Designing a minibinder against the flagellar protein FliT

The target was FliT from Spirochaetia, possibly a single domain of it: MDRQIVMIDSAARSMQEMLLLPRDEALDIITRALLDELGDRNTRLENVLRSSKAEQTAFLRGVVGKVEASLRQKDEYDEDAVSRGIQKIMKIWHESWSLGTH

The starting design was an 81-residue minibinder: DKAQFPPAMLAQIARSAREDGFDFLFEGAGLSPEEVDRQIRRAAEELLEYMRRRGIRVRIVVEVLKEEKGFYLVRLTAEPA

Predicted starting complex, target first:
């Protein structure tokens, strides 16, 4: 039985800590970015989780890119802090994302 | 297969759940509300079983924070029993 779970906890906590962003707002930004990336690729989470590591990494980079765009649209955060936060989120998620694959 | 979480990550998941909650996103598109509830509760049961085997007395609180386009944002919180 395929598991259709995305591990978003670490990314949201990193955003909260690095950008002093409310947790619920961080979760909303991440969730919307993920849904939008699935829509752009016209695919389902199930397919992404069954794909190669390289394809999963490309998907996550797309999601993180949308998170970055959302943060920049707010124009409330230092640009350098956003860039560093995004790099950390990508690293953490790359390391933990595969835990939802079956 | 009865497992909902990768076994290697249960310690980290439990730690988050005990602090201020562990959040995950569940794809339930095409499932009945009853089946979605069963799948989410199975994940909570898996976490509870892990903590019980380690001698940690808790109850698992399940919150569905948001539902959008067939996705469910879920928080699991481990509270002292």
């Amino acid at each position: 039985m395929d598991r259709q779970i995305v591990m978003i906890d670490s990314a949201a906590r990193s955003m909260q800590e690095m950008l002093l962003l409310p947790r619920d707002e961080a979760l909303d930004i991440i969730t919307r970015a993920l849904l939008d990336e699935l829509g752009d690729r016209n695919t389902r989470l199930e397919n992404v989780l069954r794909s190669s590591k390289a394809e999963q990494t490309a998907f996550l980079r797309g999601v993180v890119g949308k998170v970055e765009a959302s943060l920049r649209q707010k124009d409330e955060y230092d640009e350098d802090a956003v860039s560093r936060g995004i790099q950390k989120i990508m690293k953490i998620w790359h390391e933990s994302w595969s835990l939802g694959t079956h | 297969d009865k497992a909902q979480f990768p076994p290697a990550m249960l310690a980290q998941i439990a730690r988050s759940a005990r602090e201020d909650g562990f959040d995950f996103l569940f794809e339930g598109a095409g499932l009945s509300p009853e089946e979605v509830d069963r799948q989410i509760r199975r994940a909570a049961e898996e976490l509870l079983e892990y903590m019980r085997r380690r001698g940690i007395r808790v109850r698992i609180v399940v919150e569905v924070l948001k539902e959008e386009k067939g996705f469910y944002l879920v928080r699991l919180t481990a509270e002292p029993a």

The binder laid its first strand along the target's N-terminal stretch, with Leu25 and Glu27 forming backbone hydrogen bonds to target Val6 and Gln4. Its sheet covered the target helix carrying Leu27, Leu34 and Leu35, while its first helix reached target Met7 and Leu99. All structures and binding effects described here were computed, not measured.

1. This step combined Ala3Glu, Pro6Ala, Glu27Ser and Glu68Asn. Ala3 had no steady contact, Pro6 touched target Leu99, and Glu27 and Glu68 formed salt bridges with target Arg44 and Arg32. The predicted verdict was an impaired binder. Ser27 hydrogen-bonded to target Glu46, but both bridges were gone, a plausible cost that could not be separated from the other changes.

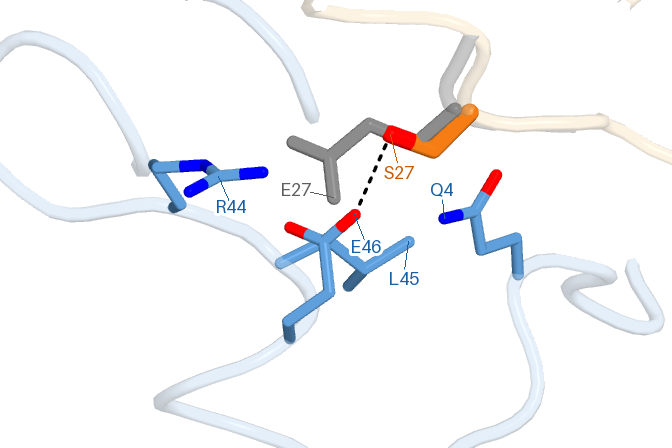
Glu27Ser near target Gln4, Arg44, Leu45 and Glu46, with the old side chain gray, the new one orange and target residues blue. These views use one predicted model apiece and draw its polar contacts as dashes; the text goes by what most predictions agree on, which may be fewer bonds.

2. Met9Ile and Glu27Arg replaced residues touching target Leu99 and Arg44, respectively. Together they left the predicted interaction about where it was. Ile9 lay against target Met7, and Arg27 paired with target Glu46, so new contacts may have offset those lost. The running best stood.

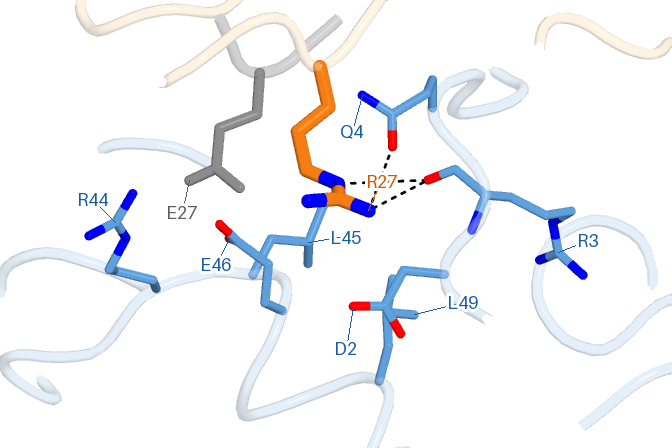
Glu27Arg with target Arg3, Gln4, Arg44, Leu45 and Glu46.

3. Glu68Trp replaced a second-strand residue that bridged to target Arg32 and touched target Leu35. Binding was predicted to weaken relative to the running best. The indole rested on target Thr31 and Leu35, but apparently could not make up for the missing charge pair.

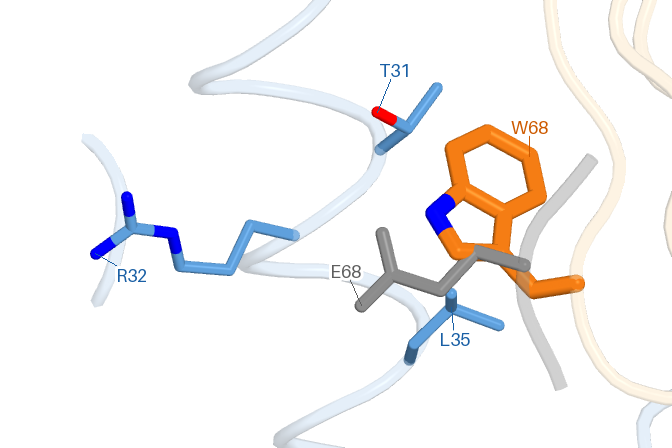
Glu68Trp beside target Thr31, Arg32 and Leu35.

4. Ala3Ser, Glu27Arg, Lys66Met and Phe71Tyr came together. Lys66 had paired with target Asp28, and Phe71 had sat among target Leu34, Leu35, Leu38 and Leu45. The computed verdict was a poorer binder. Arg27 now lay near the like-charged target Arg44, Met66 traded the salt bridge for contact with target Thr31, and Tyr71 lost target Leu34. Any of these could have contributed.

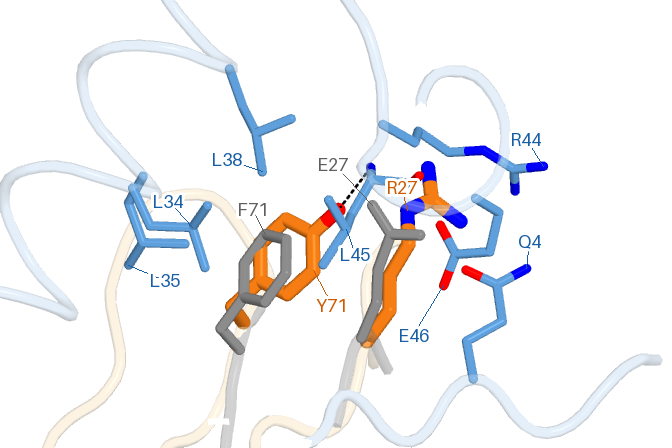
Glu27Arg and Phe71Tyr with target Gln4, Leu34, Leu35, Leu38, Arg44 and Leu45.

5. This step made Phe5Leu, Asp23Glu, Leu65Gly and Lys66Leu. Phe5 and Leu65 only grazed the target, Asp23 bonded to target Asp9 through the backbone and paired with target Arg23, and Lys66 paired with target Asp28. The modelled interaction weakened greatly. Glu23 kept its salt bridge but lost the backbone bond, and neither Gly65 nor Leu66 held a contact. Glycine may also have destabilized the strand.

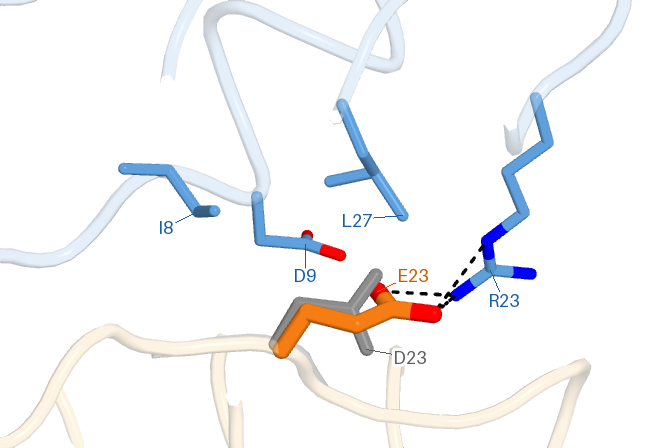
Asp23Glu near target Ile8, Asp9, Arg23 and Leu27.

6. Asp23Met and Leu25Trp altered the first strand, where Asp23 met target Asp9, Arg23 and Leu27, and Leu25 nestled against target Ile8, Thr31 and Leu34. Predicted binding fell far below the running best. The complex could not be modelled reliably, leaving no contacts to interpret. Larger side chains may simply not have fitted.

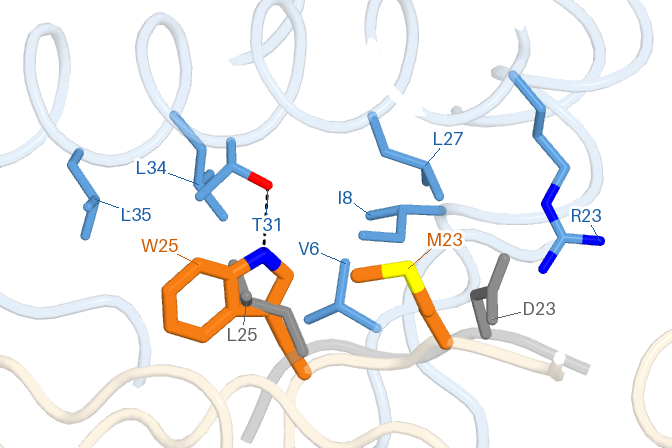
Leu25Trp and Asp23Met with target Val6, Ile8, Arg23, Leu27, Thr31 and Leu34.

7. Phe5Ile changed a loop residue that brushed target Arg3 and Ile5. The prediction was an equivalent binder, and the substitution was not kept. The isoleucine reached target Leu99, suggesting that either hydrophobic side chain could serve here.

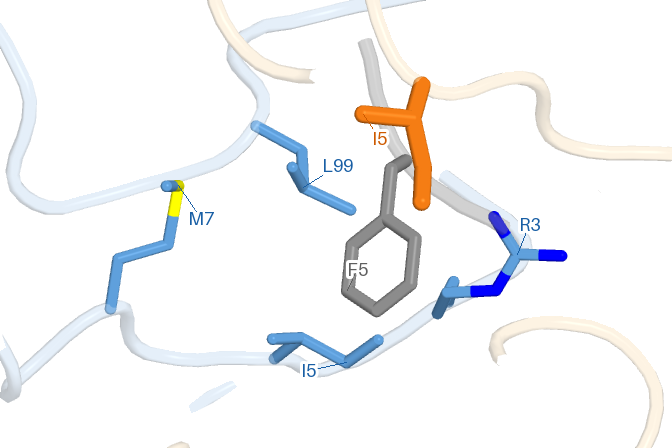
Phe5Ile near target Arg3, Ile5, Met7 and Leu99.

8. Met9Phe changed the first-helix residue resting on target Leu99. It strengthened the predicted interaction and became the running best. The ring kept that contact and added target Met7 and Ser96, probably covering this largely nonpolar patch more fully. The gain came despite losing the salt bridges from Glu27 to target Arg44 and from binder Glu46 to target Arg3.

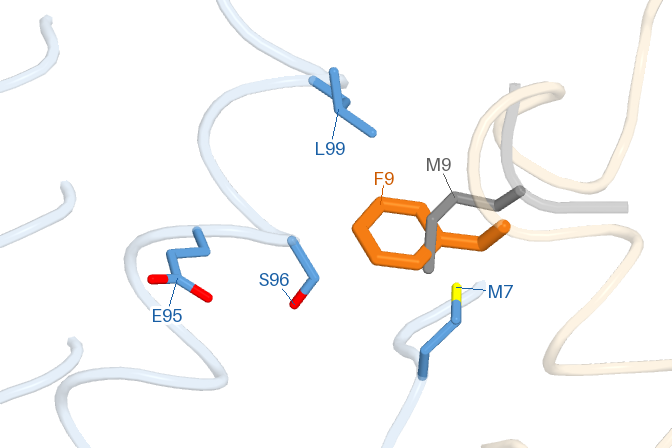
Met9Phe with target Met7, Glu95, Ser96 and Leu99.

9. Phe22Leu, Phe24Val, Lys66Asp and Phe71Gly came next. Phe22 had touched target Met7 and Asp9, Phe24 target Ile5, Lys66 target Asp28, and Phe71 the target's leucine cluster. Binding was predicted to be far weaker than for the running best. The binder shifted, Leu22 lost target Met7, Asp66 found no partner and Gly71 left the cluster nearly bare. Shrinking so much hydrophobic surface probably contributed.

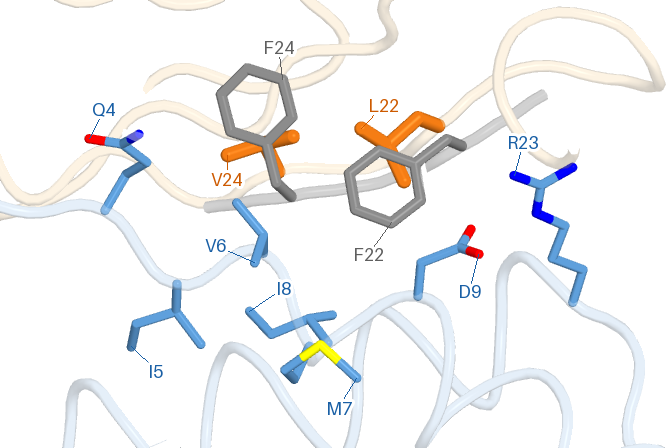
Phe22Leu and Phe24Val along target Gln4 through Asp9, with target Arg23.

10. This step combined Asp23Ala, Phe26Leu, Glu27Asp and Lys69Arg. Asp23 lay near target Asp9 and Arg23, Phe26 touched target Gln4, Glu27 touched target Arg44 and Leu45, and Lys69 had no steady partner. The predicted verdict was an improved binder, and all four were carried forward. Arg69 lay against target Leu35 and bridged to target Asp36. Ala23 shed both a repulsion and a salt bridge, while Leu26 and Asp27 touched target Gln4. Arginine's added contacts were a plausible, though unisolated, source of the gain.

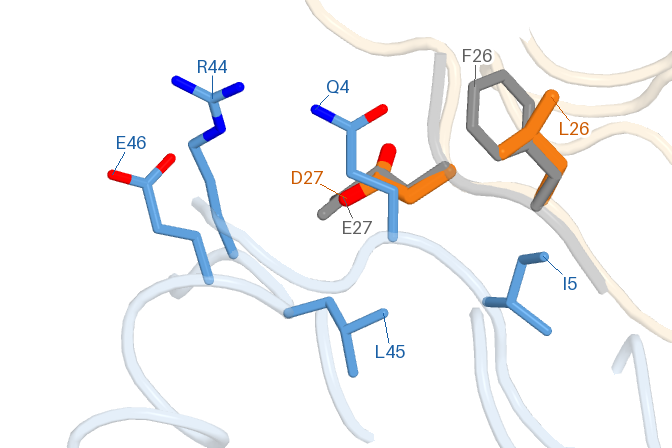
Glu27Asp and Phe26Leu near target Gln4, Ile5, Arg44, Leu45 and Glu46.

11. Asp1Met and Arg69Asn replaced a residue skimming target Arg3 and the arginine engaging target Leu35 and Asp36. The computed interaction weakened sharply. Met1 made no steady contact, Asn69 only brushed target Arg44, and Leu25 lost target Ile8 and Thr31. Removing the arginine's charge and reach probably explained part of the drop.

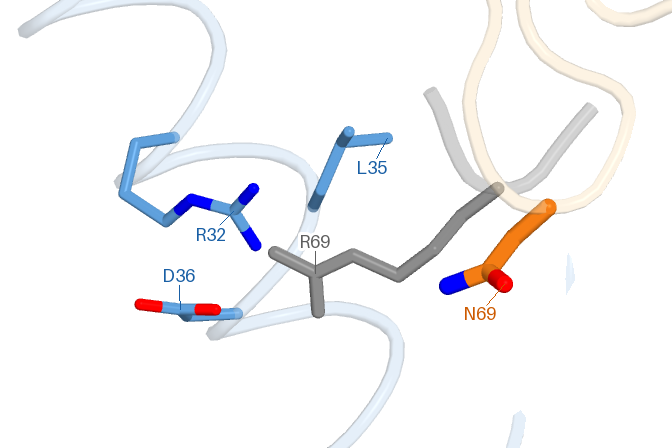
Arg69Asn beside target Arg32, Leu35 and Asp36.

12. Ala23Ser and Arg69Tyr changed the residues touching target Asp9 and Leu27, and target Leu35 and Asp36, respectively. Predicted binding was far below the running best. Ser23 kept alanine's contacts, whereas Tyr69 lost the salt bridge and scarcely reached target Leu35, making position 69 the likelier cause.

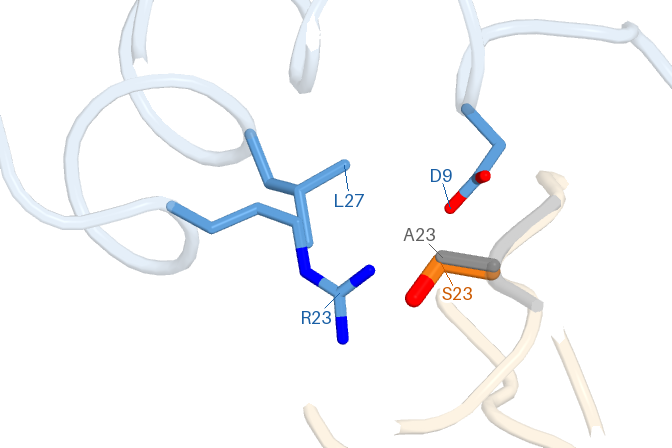
Ala23Ser with target Asp9, Arg23 and Leu27.

13. Pro6Val, Glu68Gln, Arg69Asp and Phe71Leu were combined. Pro6 had touched target Gly100, Glu68 and Arg69 had bridged to target Arg32 and Asp36, and Phe71 had filled the leucine cluster. The modelled verdict was a much poorer binder. Val6 added target Leu99, but both bridges vanished and Leu71 kept only target Leu35, losses that probably compounded.

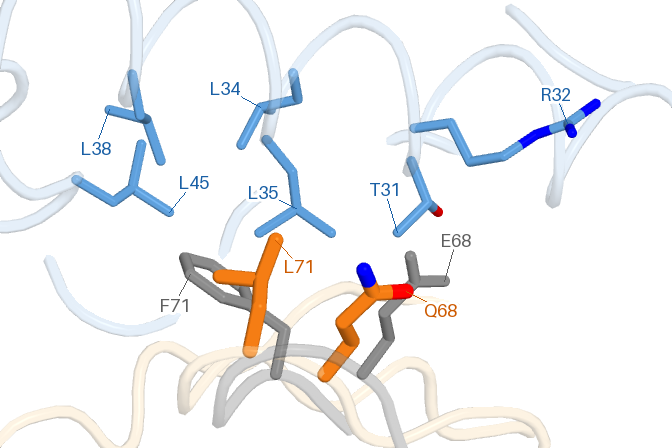
Phe71Leu and Glu68Gln with target Thr31, Arg32, Leu34, Leu35, Leu38 and Leu45.

14. Phe9Glu and Ala23Asp replaced the ring on target Met7, Ser96 and Leu99 and the alanine against target Leu27. They left the predicted interaction essentially unchanged and were not kept. Glu9 retained only target Met7, while Asp23 regained its bridge to target Arg23. The effects may have cancelled, but the contacts did not clearly explain why losing the ring was tolerated.

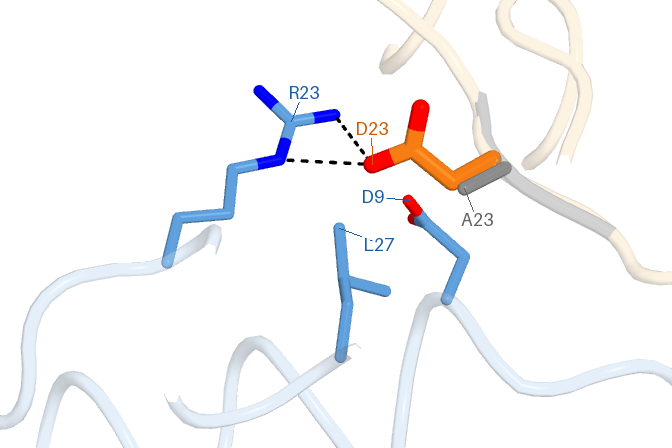
Ala23Asp near target Asp9, Arg23 and Leu27.

15. Gln4Met and Ala29Gln altered loop residues, the first touching target Ile5 and the second bonded through the backbone to target Arg44. Predicted binding improved, making this the running best. Gln29 kept the bond, Met4 only grazed target Ile5, and binder Lys2 gained contact with target Asp2. These small shifts offered no clear explanation.

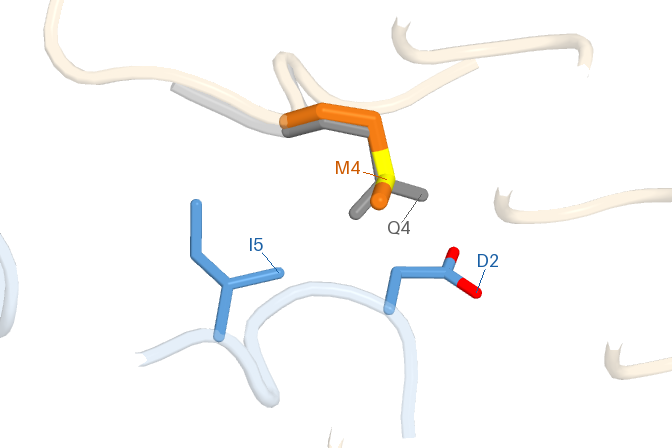
Gln4Met beside target Asp2 and Ile5.

16. Arg69Asn, on its own, replaced the residue engaging target Leu35 and Asp36. The prediction was an impaired binder. Asn69 made no steady contact, and Lys2 also lost target Asp2. This isolated substitution supported the inference that a long, positive side chain mattered here.

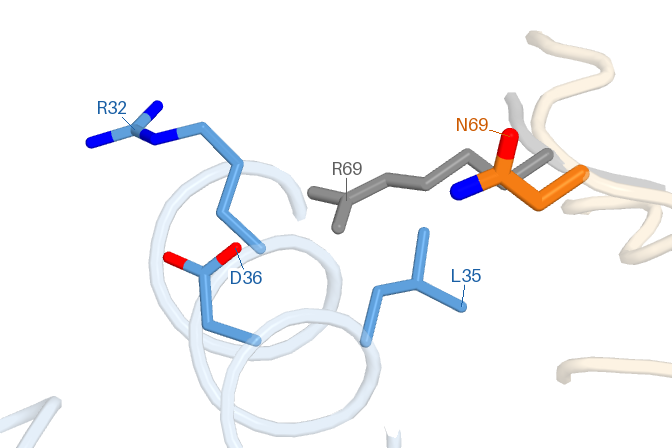
Arg69Asn with target Arg32, Leu35 and Asp36.

The best design overall came from step 15 and carried Gln4Met, Met9Phe, Asp23Ala, Phe26Leu, Glu27Asp, Ala29Gln and Lys69Arg. It was predicted to bind far better than the start, with a confidently modelled interface.

Its sequence was: DKAMFPPAFLAQIARSAREDGFAFLLDGQGLSPEEVDRQIRRAAEELLEYMRRRGIRVRIVVEVLKEERGFYLVRLTAEPA

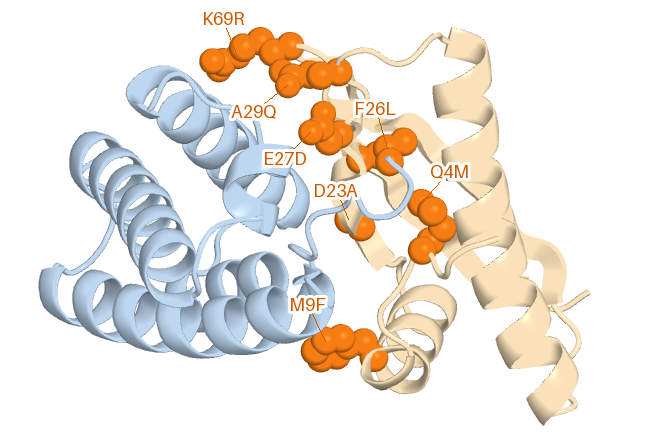
The whole final complex, with the target pale blue, the binder pale orange and side chains differing from the start as orange spheres.

The predictions favored a binder strand paired with the target's N-terminal stretch, with Phe22, Phe24 and Leu25 supplying hydrophobic contact and Phe71 covering the target's leucine cluster. Binder Phe9 improved on methionine against target Met7, Ser96 and Leu99, although it was not indispensable. Around this core, they favored complementary charges, most clearly binder Glu68 opposite target Arg32 and binder Arg69 opposite target Asp36. Binder Lys66 opposite target Asp28 also looked worth keeping, and alanine or aspartate served at position 23. The predictions argued against removing the charges at 68 and 69 and, less firmly because those substitutions came in groups, against shrinking Phe71 or enlarging positions 23 and 25.